Target, a DUF2141 domain-containing protein from Chryseobacterium: MKQLIFLCILIFNFSHSQQKKHVSISFTTSEAKKGTLYIAVYDNSEKFLQTAVARFKTNYNGSKKRFVIKDLEEGKSISVSAYLDENADGKLDKNFLGIPLEPYGFSQNARGSFGPPKFEEASFTVKANNSLTINLK

Starting design, a 79-residue minibinder: DDEMFNAGGGSPDDAFAGYMFKNELDFVRVSIQRIRQLIRIIEEAIRNASGEVRRILEEILRILRIILRLLEEYLRENQ

Predicted complex (target, then binder):
């Protein structure tokens, strides 16, 4: 009886320990800026920049903002995108060629030659208490 | 100041729409289409313009037509 209960408690605690990981991200801009920072998390190459698994927004005022993404599964490969909406229209403003006019960035500071990076270039593995920087350009 | 939101319609997911090119030739193809559209808009604007405004639009149009020809030639040589 006691040994079975102890084993159940160990299994239960082990399962709980694996479910709650955090990623701390420092977003930066080269100069002070003000707006709404839109953040999206992806866990799949085919759905990259189409269907996020989590979405956030927060105020940005200055040249640096720290943001913590909670409740991530350890061992999962994810990527993060972000853009700064400076005119409060909820969009990433672009010119007539579709090139962004507002700051944006990706995890690993990945950037593509002809658009956003591939998911794999921006991806990282969730570990206990990851910390990274995303430069918005 | 963490704020999770459930965005219907994919506003953040659509953020990079129109800025996702598969490769250089795809960028060139899309740029050609967009420059042709801009040329049509400027041609219409010229019909209703006069004086200095018309002169400026005509010079922009000349430059755009040169760029278009170069991109079209590049595409023919590389596909």
């Amino acid at each position: 009886m006691k040994q079975l209960i102890f084993l159940c408690i160990l299994i239960f605690n082990f399962s709980h320990s694996q479910q709650k990981k955090h990623v701390s991200i420092s977003f930066t801009t080269s100069e002070a800026k003000k707006g709404t920072l839109y953040i999206a998390v992806y866990d799949n190459s085919e759905k990259f920049l189409q269907t996020a698994v989590a979405r956030f927004k927060t105020n940005y005022n200055g040249s640096k903002k720290r943001f913590v993404i909670k409740d991530l599964e350890e061992g999962k490969s994810i990527s993060v995108s972000a853009y700064l909406d400076e005119n409060a229209d909820g969009k990433l403003d672009k010119n007539f060629l579709g090139i962004p006019l507002e700051p944006y960035g990706f995890s690993q500071n990945a950037r593509g030659s002809f658009g956003p990076p591939k998911f794999e270039e921006a991806s990282f593995t969730v570990k206990a208490n990851n910390s990274l920087t995303i430069n918005l350009k | 100041d963490d704020e999770m939101f459930n965005a219907g319609g994919g506003s953040p997911d659509d953020a990079f729409a129109g800025y996702m090119f598969k490769n250089e030739l795809d960028f060139v193809r899309v740029s050609i289409q967009r420059i042709r559209q801009l040329i049509r808009i400027i041609e219409e604007a010229i019909r209703n313009a006069s004086g200095e405004v018309r002169r400026i639009l005509e010079e922009i149009l000349r430059i755009l037509r040169i760029i278009l020809r170069l991109l079209e030639e590049y595409l023919r040589e590389n596909q």

The site on the target combined strand residues, including Tyr38, Tyr42, Arg55 to Lys57 and Tyr104, with loops around Leu49, Phe96 and Phe114. The binder laid a long N-terminal loop across this surface and met target Phe96, Leu97 and Phe114 with its first helix. All structures and effects came from computational prediction, and nothing was measured in the laboratory. Each candidate was made from the running best, initially the starting design, and compared with it. Residues belong to the binder unless assigned to the target.

The first candidate carried N6P and A7P, and predicted binding was unchanged. Both loop residues had only grazed target Arg55; Pro6 still did, while Pro7 made no stable contact. Phe27 gained packing against target Ile99. Proline restricts the backbone, which this stretch appeared to tolerate without benefit. The starting design remained the running best.

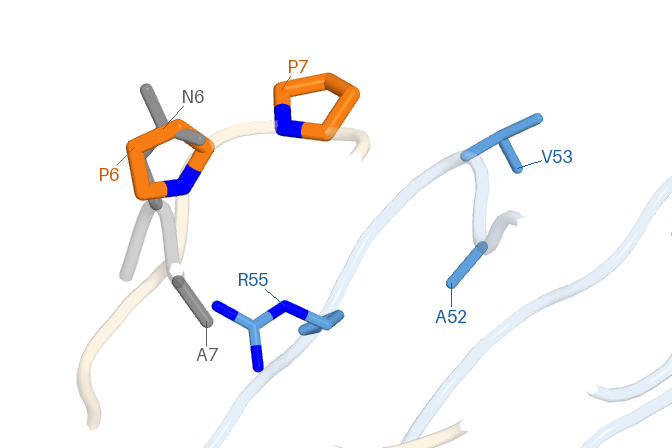
N6P and A7P near target Ala52, Val53 and Arg55, with old side chains in gray, new ones in orange and target residues in blue. Each close-up shows one of several predicted models, with close polar atoms joined by dashes; the text goes by what most predictions agree on, which may be fewer bonds.

With F5Y and D13R, predicted binding was reduced, and the binder could not be placed reliably. Phe5 had rested against target Tyr38, Arg55, Phe56 and Lys57, with a backbone hydrogen bond to Arg55. Asp13 had lightly touched target Tyr42, Leu49 to Thr51, and Arg55. An arginine there might have been repelled by target Arg55, although the added hydroxyl at position 5 could also have contributed.

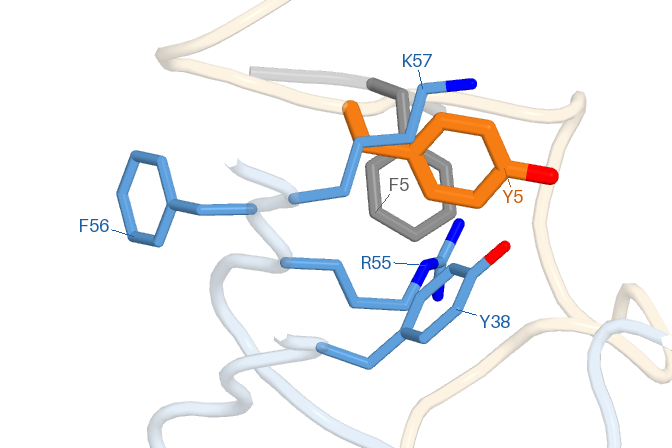
F5Y beside target Tyr38, Arg55, Phe56 and Lys57.

D13T with E24A lowered predicted affinity and left the binding mode uncertain. Threonine removed the negative charge near target Arg55, and alanine removed most of the helix 1 side chain that had lain against target Phe114. Either loss could have mattered.

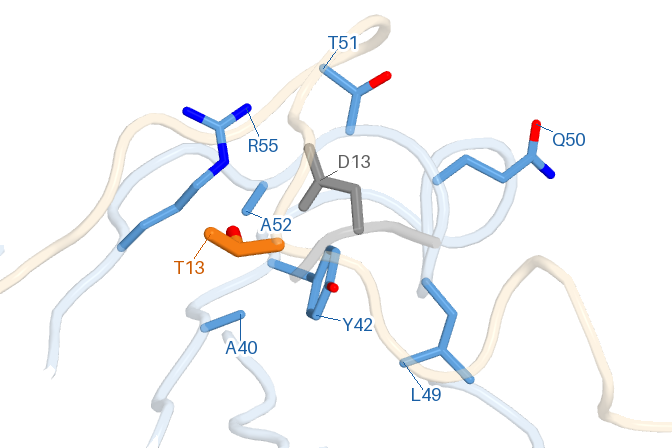
D13T, laid onto the earlier design's pose, with target Tyr42, Leu49 to Ala52, and Arg55.

The candidate bearing F5N and R34Q was expected to be a weaker binder, and no dependable complex emerged. Asparagine offered a small polar group where the Phe5 ring had packed. In helix 1, Arg34 had lain against target Leu97 and hydrogen-bonded to its backbone, an arrangement that the shorter, neutral glutamine may have been unable to reproduce.

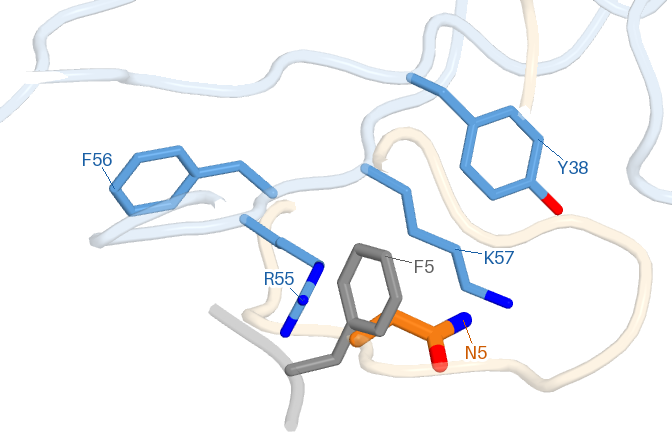
F5N with target Tyr38 and Arg55 to Lys57.

Predicted affinity fell with E3M and P12L, and the binder's position became uncertain. Glu3 had packed against target Lys57 and paired with it through the backbone, which methionine could in principle also do. Pro12 had only brushed target Arg55, so its contacts explained little, though its ring may have helped shape the loop.

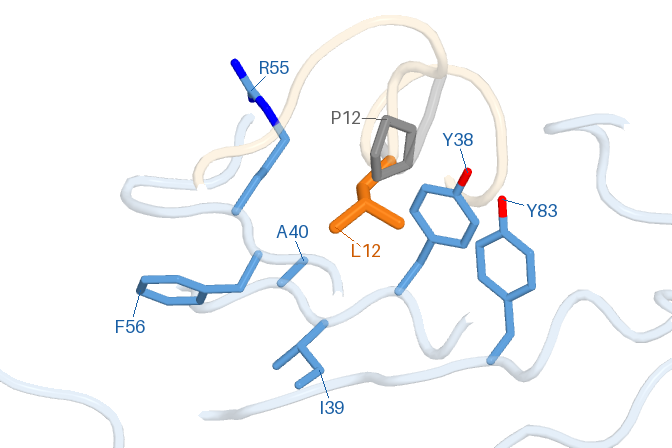
P12L near target Tyr38, Ala40, Arg55 and Tyr83.

D13E and F21Y, both conservative, gave weaker predicted binding without a well-defined complex. Glutamate kept the charge at position 13 but added a methylene group. Phe21 had packed against target Phe114 and shared a backbone hydrogen bond with it, and tyrosine added a hydroxyl to that ring. At least one position therefore seemed sensitive to small changes.

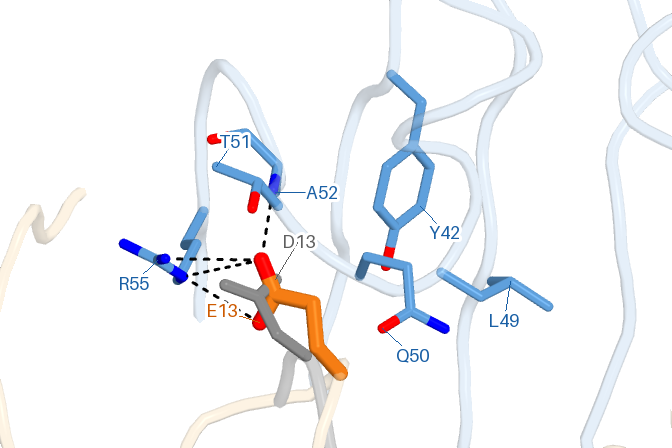
D13E beside target Tyr42, Leu49 to Ala52, and Arg55.

The combination of D2E, F21E, R34K and L38F reduced predicted binding, and no placement was trustworthy. Asp2 had contacted target Phe67, and Leu38, in helix 1, had contacted target Phe96. Replacing the Phe21 ring with a charge beside target Phe114 was a plausible cost, as was losing the Arg34 guanidinium at the target Leu97 backbone, but the four effects could not be separated.

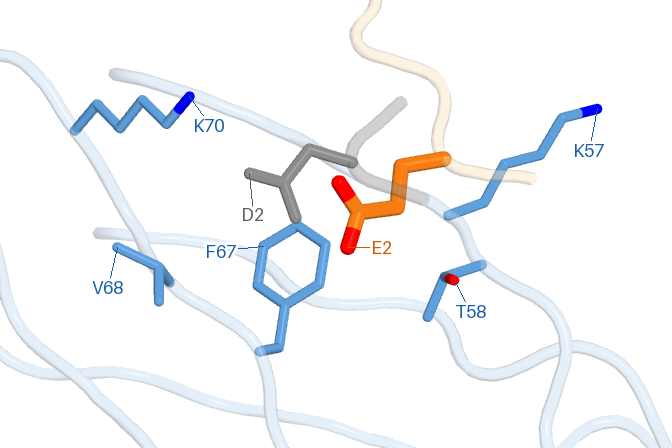
D2E near target Lys57, Thr58, Phe67 and Val68.

For F16W with E24A, predicted binding was weaker and the model settled on no reliable arrangement. Loop residue Phe16 had sat among target Leu49, Leu92, Tyr104, Phe106 and Pro116, a hydrophobic pocket that may have been too tight for an indole. E24A, which trimmed the side chain facing target Phe114, had already appeared in a weaker candidate and could also have been responsible.

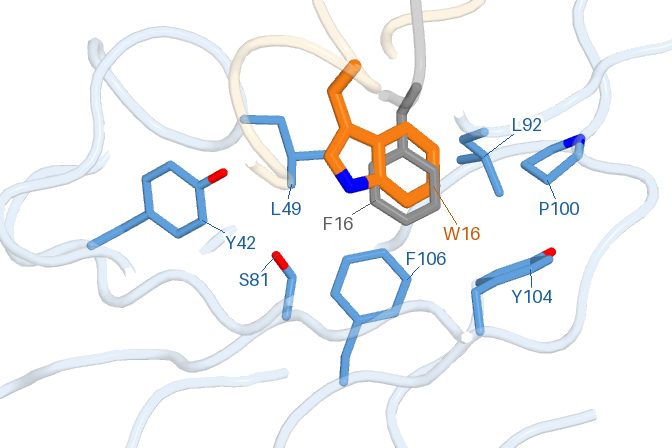
F16W among target Leu49, Leu92, Tyr104 and Phe106.

D1Y, E3D, F27Y and R34Y together lowered predicted affinity, leaving the geometry unresolved. Tyr1 could not form the salt bridge that Asp1 had made with target Lys65, and Asp3 offered less side chain to target Lys57. In helix 1, tyrosines replaced the residues that had met target Phe114 and Leu97. No single cause could be assigned.

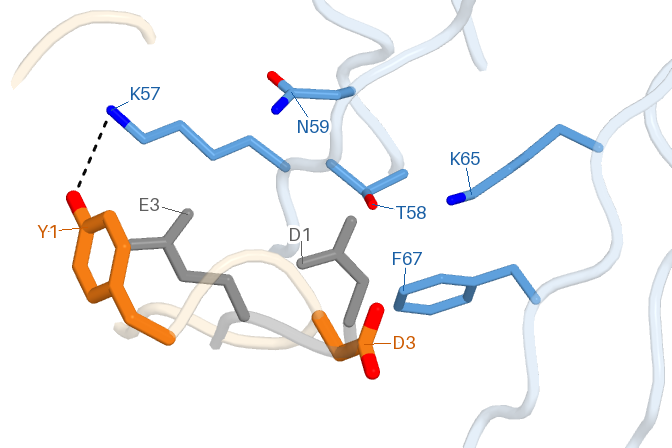
E3D and D1Y near target Lys57, Thr58, Lys65 and Phe67.

Predicted binding was reduced by N23E with E24L, and the complex could not be modelled with confidence. Asn23, just before helix 1, had skimmed target Phe114, while Glu24 had packed against it. Leucine would ordinarily suit an aromatic neighbour, so the old contacts offered no clear explanation; moving the negative charge may have disturbed the start of the helix.

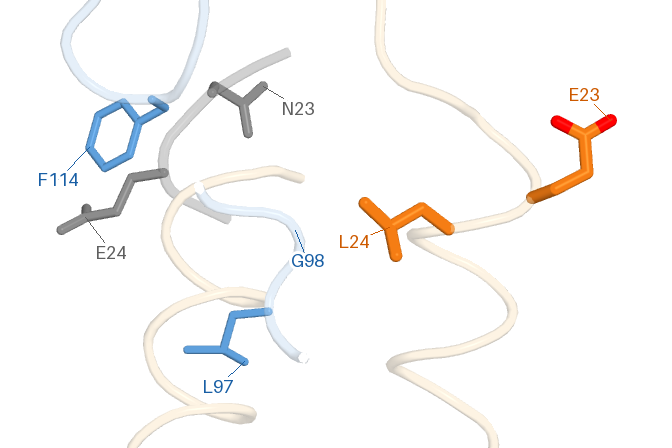
N23E and E24L, laid onto the earlier design's pose, with target Leu97, Gly98 and Phe114.

M4I, F5S, Y19I and F21L produced a candidate expected to bind more weakly, with no clear docking position. Met4 had touched target Phe56. Tyr19 had lain among target Gly98, Ile99, Pro100, Gly115 and Pro116, and had both packed against and hydrogen-bonded to target Tyr104. Removing three aromatic rings from the loop at once probably sacrificed too much packing.

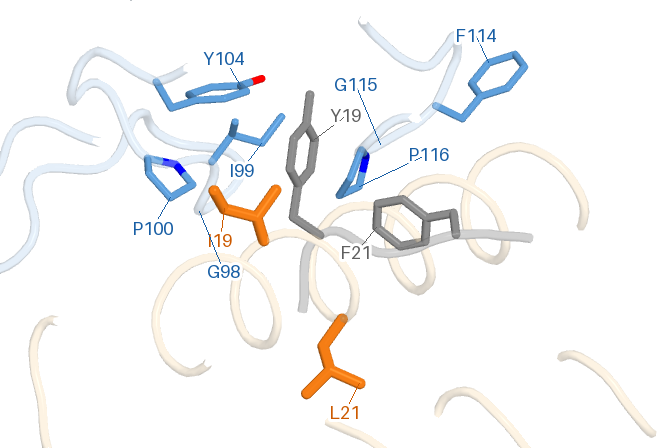
Y19I and F21L with target Gly98 to Pro100, Tyr104, and Phe114 to Pro116.

E3L and N6D left predicted affinity about the same. Leu3 kept the backbone hydrogen bond to target Lys57 but lost the packing against it, and Asp6 stayed as marginal to target Arg55 as Asn6 had been. This suggested that position 3 did not need a negative charge. The starting design was still the running best.

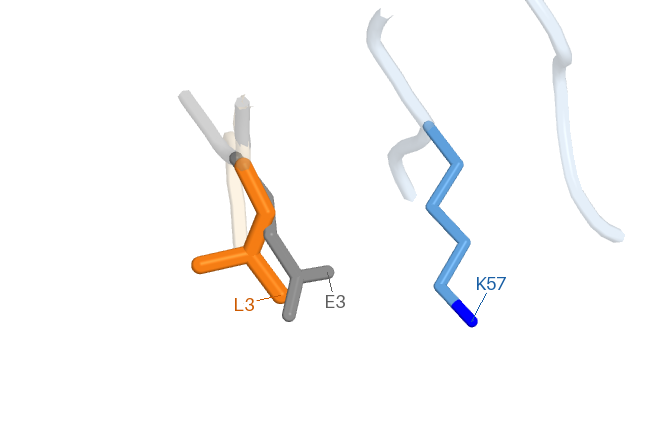
E3L beside target Lys57.

With D2A, A7P, Y19F and L38F, predicted binding was improved. Ala2 and Phe38 retained the contacts with target Phe67 and Phe96, respectively, and Pro7 now packed against target Arg55. Phe19 kept all the packing partners of Tyr19 without the hydrogen bond to target Tyr104, implying that the hydroxyl was dispensable. Elsewhere, Pro12 gained packing on target Ala40 and a hydrogen bond from its backbone to target Tyr42, and Asp13 gained packing on target Ala52. The loop may have seated more closely, though no single mutation could be credited. All four were carried forward in the new running best.

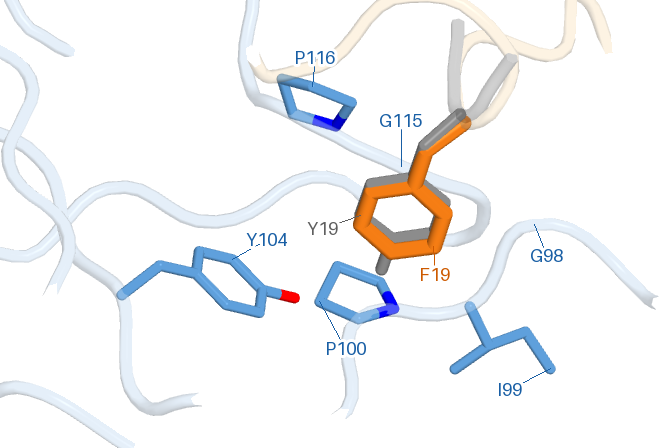
Y19F among target Gly98, Ile99, Pro100, Tyr104, Gly115 and Pro116.

Predicted affinity fell sharply with D1K and D13L, and no credible complex remained. In the running best, Asp13 had formed a salt bridge with target Arg55, hydrogen-bonded through its backbone to target Tyr42 and Gln50, and hydrogen-bonded to the backbone of target Ala52. Leucine could supply none of the side-chain polar interactions, a likely cause of the loss. D1K also turned the salt bridge with target Lys65 into a potential repulsion. Neither mutation was kept.

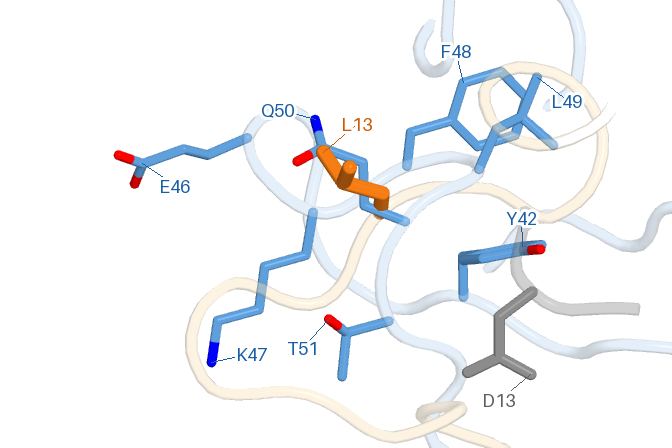
D13L, laid onto the earlier design's pose, with target Tyr42 and Glu46 to Thr51.

E3Q and I35T gave stronger predicted binding. Gln3 preserved both the backbone pairing and the packing with target Lys57. In helix 1, Thr35 kept the contact with target Phe96 but lost that with Leu97, while Leu64 of helix 2 reached target Phe96. The Pro12 hydrogen bond to target Tyr42 and the Asp13 packing on target Ala52 disappeared. These mixed changes did not readily explain the gain, but the candidate became the running best.

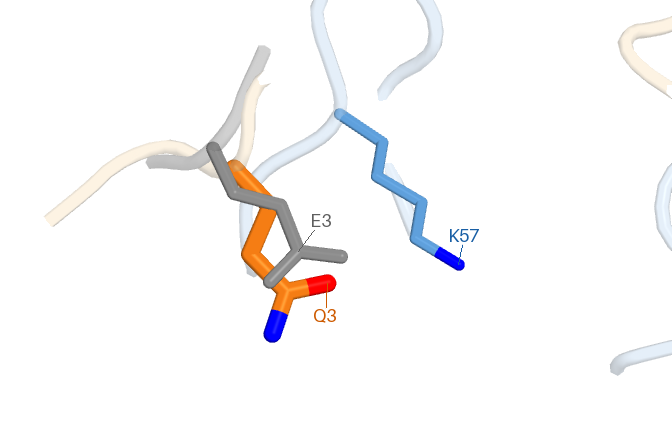
E3Q beside target Lys57.

Predicted affinity rose with M4R and D14N, and both were retained. Arg4 had no persistent contact, whereas Met4 had packed on target Phe56, which Ala2 now reached. Asn14 lightly touched target Leu49 and Gln50, where Asp14 had made no stable contact. Pro12 added packing on target Ile39 and regained its hydrogen bond to target Tyr42, so the benefit may have come indirectly from a loop adjustment. The Asp1 salt bridge to target Lys65 was lost, suggesting that it was not essential.

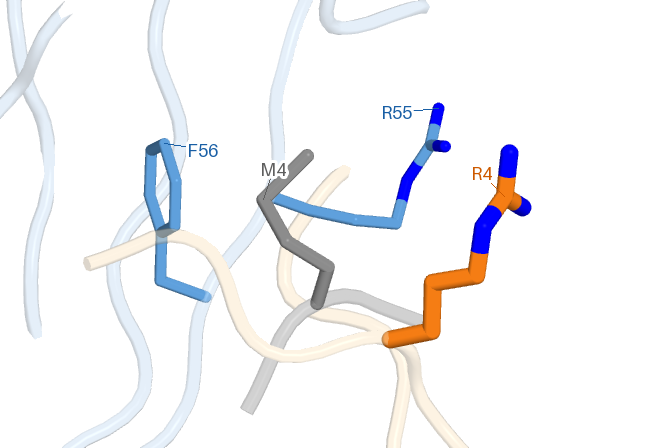
M4R near target Arg55 and Phe56.

F5V with M20Q made no appreciable difference to predicted binding. Val5 no longer reached target Tyr38 but packed on target Arg55, Phe56 and Lys57 and formed a backbone hydrogen bond with Arg55, in keeping with valine's preference for extended conformations. Gln20 touched target Leu49 as well as Pro116, the partner of Met20. Gln3 and Asp13 gained packing on target Lys57 and Arg55, respectively. The running best was not replaced.

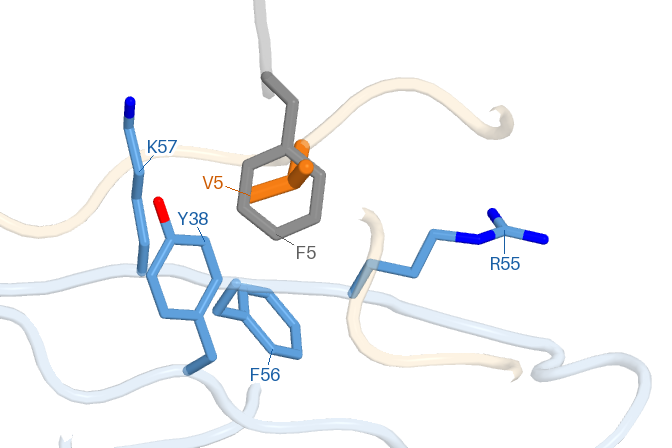
F5V with target Tyr38, Arg55, Phe56 and Lys57.

The candidate with Q37R and I67L was expected to be a stronger binder and became the running best. Position 37, in helix 1, made no lasting target contact before or after. Leu67, in helix 2, just reached target Phe96 and Leu97, which Ile67 had not steadily done. Pro12 lost its packing on target Ile39, and Thr35 its packing on target Phe96. The contacts did not account for the gain, which might have reflected the greater helix propensity of arginine and leucine.

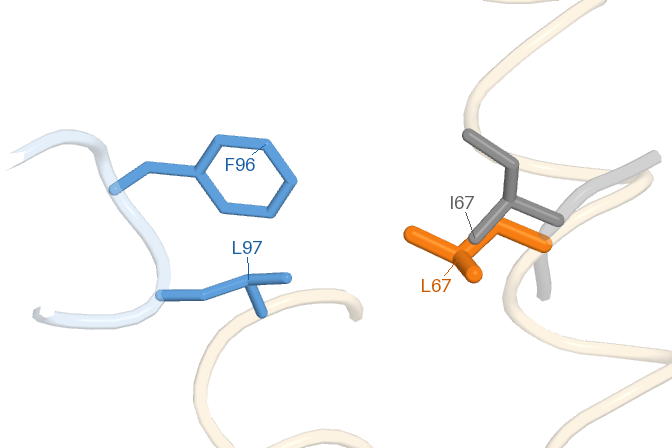
I67L near target Phe96 and Leu97.

That candidate was the best overall, with a confidently modelled interface and far stronger predicted binding than the starting design. It carried D2A, E3Q, M4R, A7P, D14N, Y19F, I35T, Q37R, L38F and I67L.

Final design: DAQRFNPGGGSPDNAFAGFMFKNELDFVRVSIQRTRRFIRIIEEAIRNASGEVRRILEEILRILRILLRLLEEYLRENQ

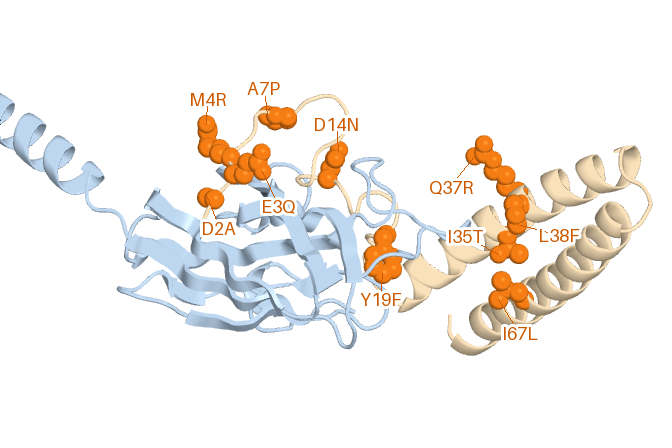
The final complex, with the target in pale blue, the binder in pale orange and side chains that differ from the start as orange spheres.

Taken together, the predictions favored an extended loop with a polar anchor and several hydrophobic ones. The polar anchor was Asp13, paired with target Arg55 and the backbone of target Ala52, next to Pro12 on target Tyr38, Ala40 and Tyr42. Phe16 suited the pocket formed by target Leu49, Leu92, Tyr104, Phe106 and Pro116, and position 19 suited an aromatic ring, with no need for a hydroxyl, beside target Pro100 and Tyr104. Along the target strand from Arg55 to Lys57, the models favored backbone pairing at position 3, where a neutral side chain sufficed, and phenylalanine or valine at position 5. From the helices, the best design set Glu24 and Phe27 against target Phe114, Arg34 against target Leu97, and the hydrophobic Phe38 and Leu64 against target Phe96.

The predictions argued against replacing Asp13, even with glutamate, and against tyrosine, asparagine or serine at position 5. Every candidate that altered Pro12, Phe16, Phe21, Glu24, Phe27 or Arg34 was also expected to bind more weakly, although Phe21 was not among the final design's main contacts. Because mutations always came in groups, these preferences remained inferences. The room for change appeared to lie at positions 2 to 4, 6, 7, 14 and 20, and in the helix residues near target Phe96.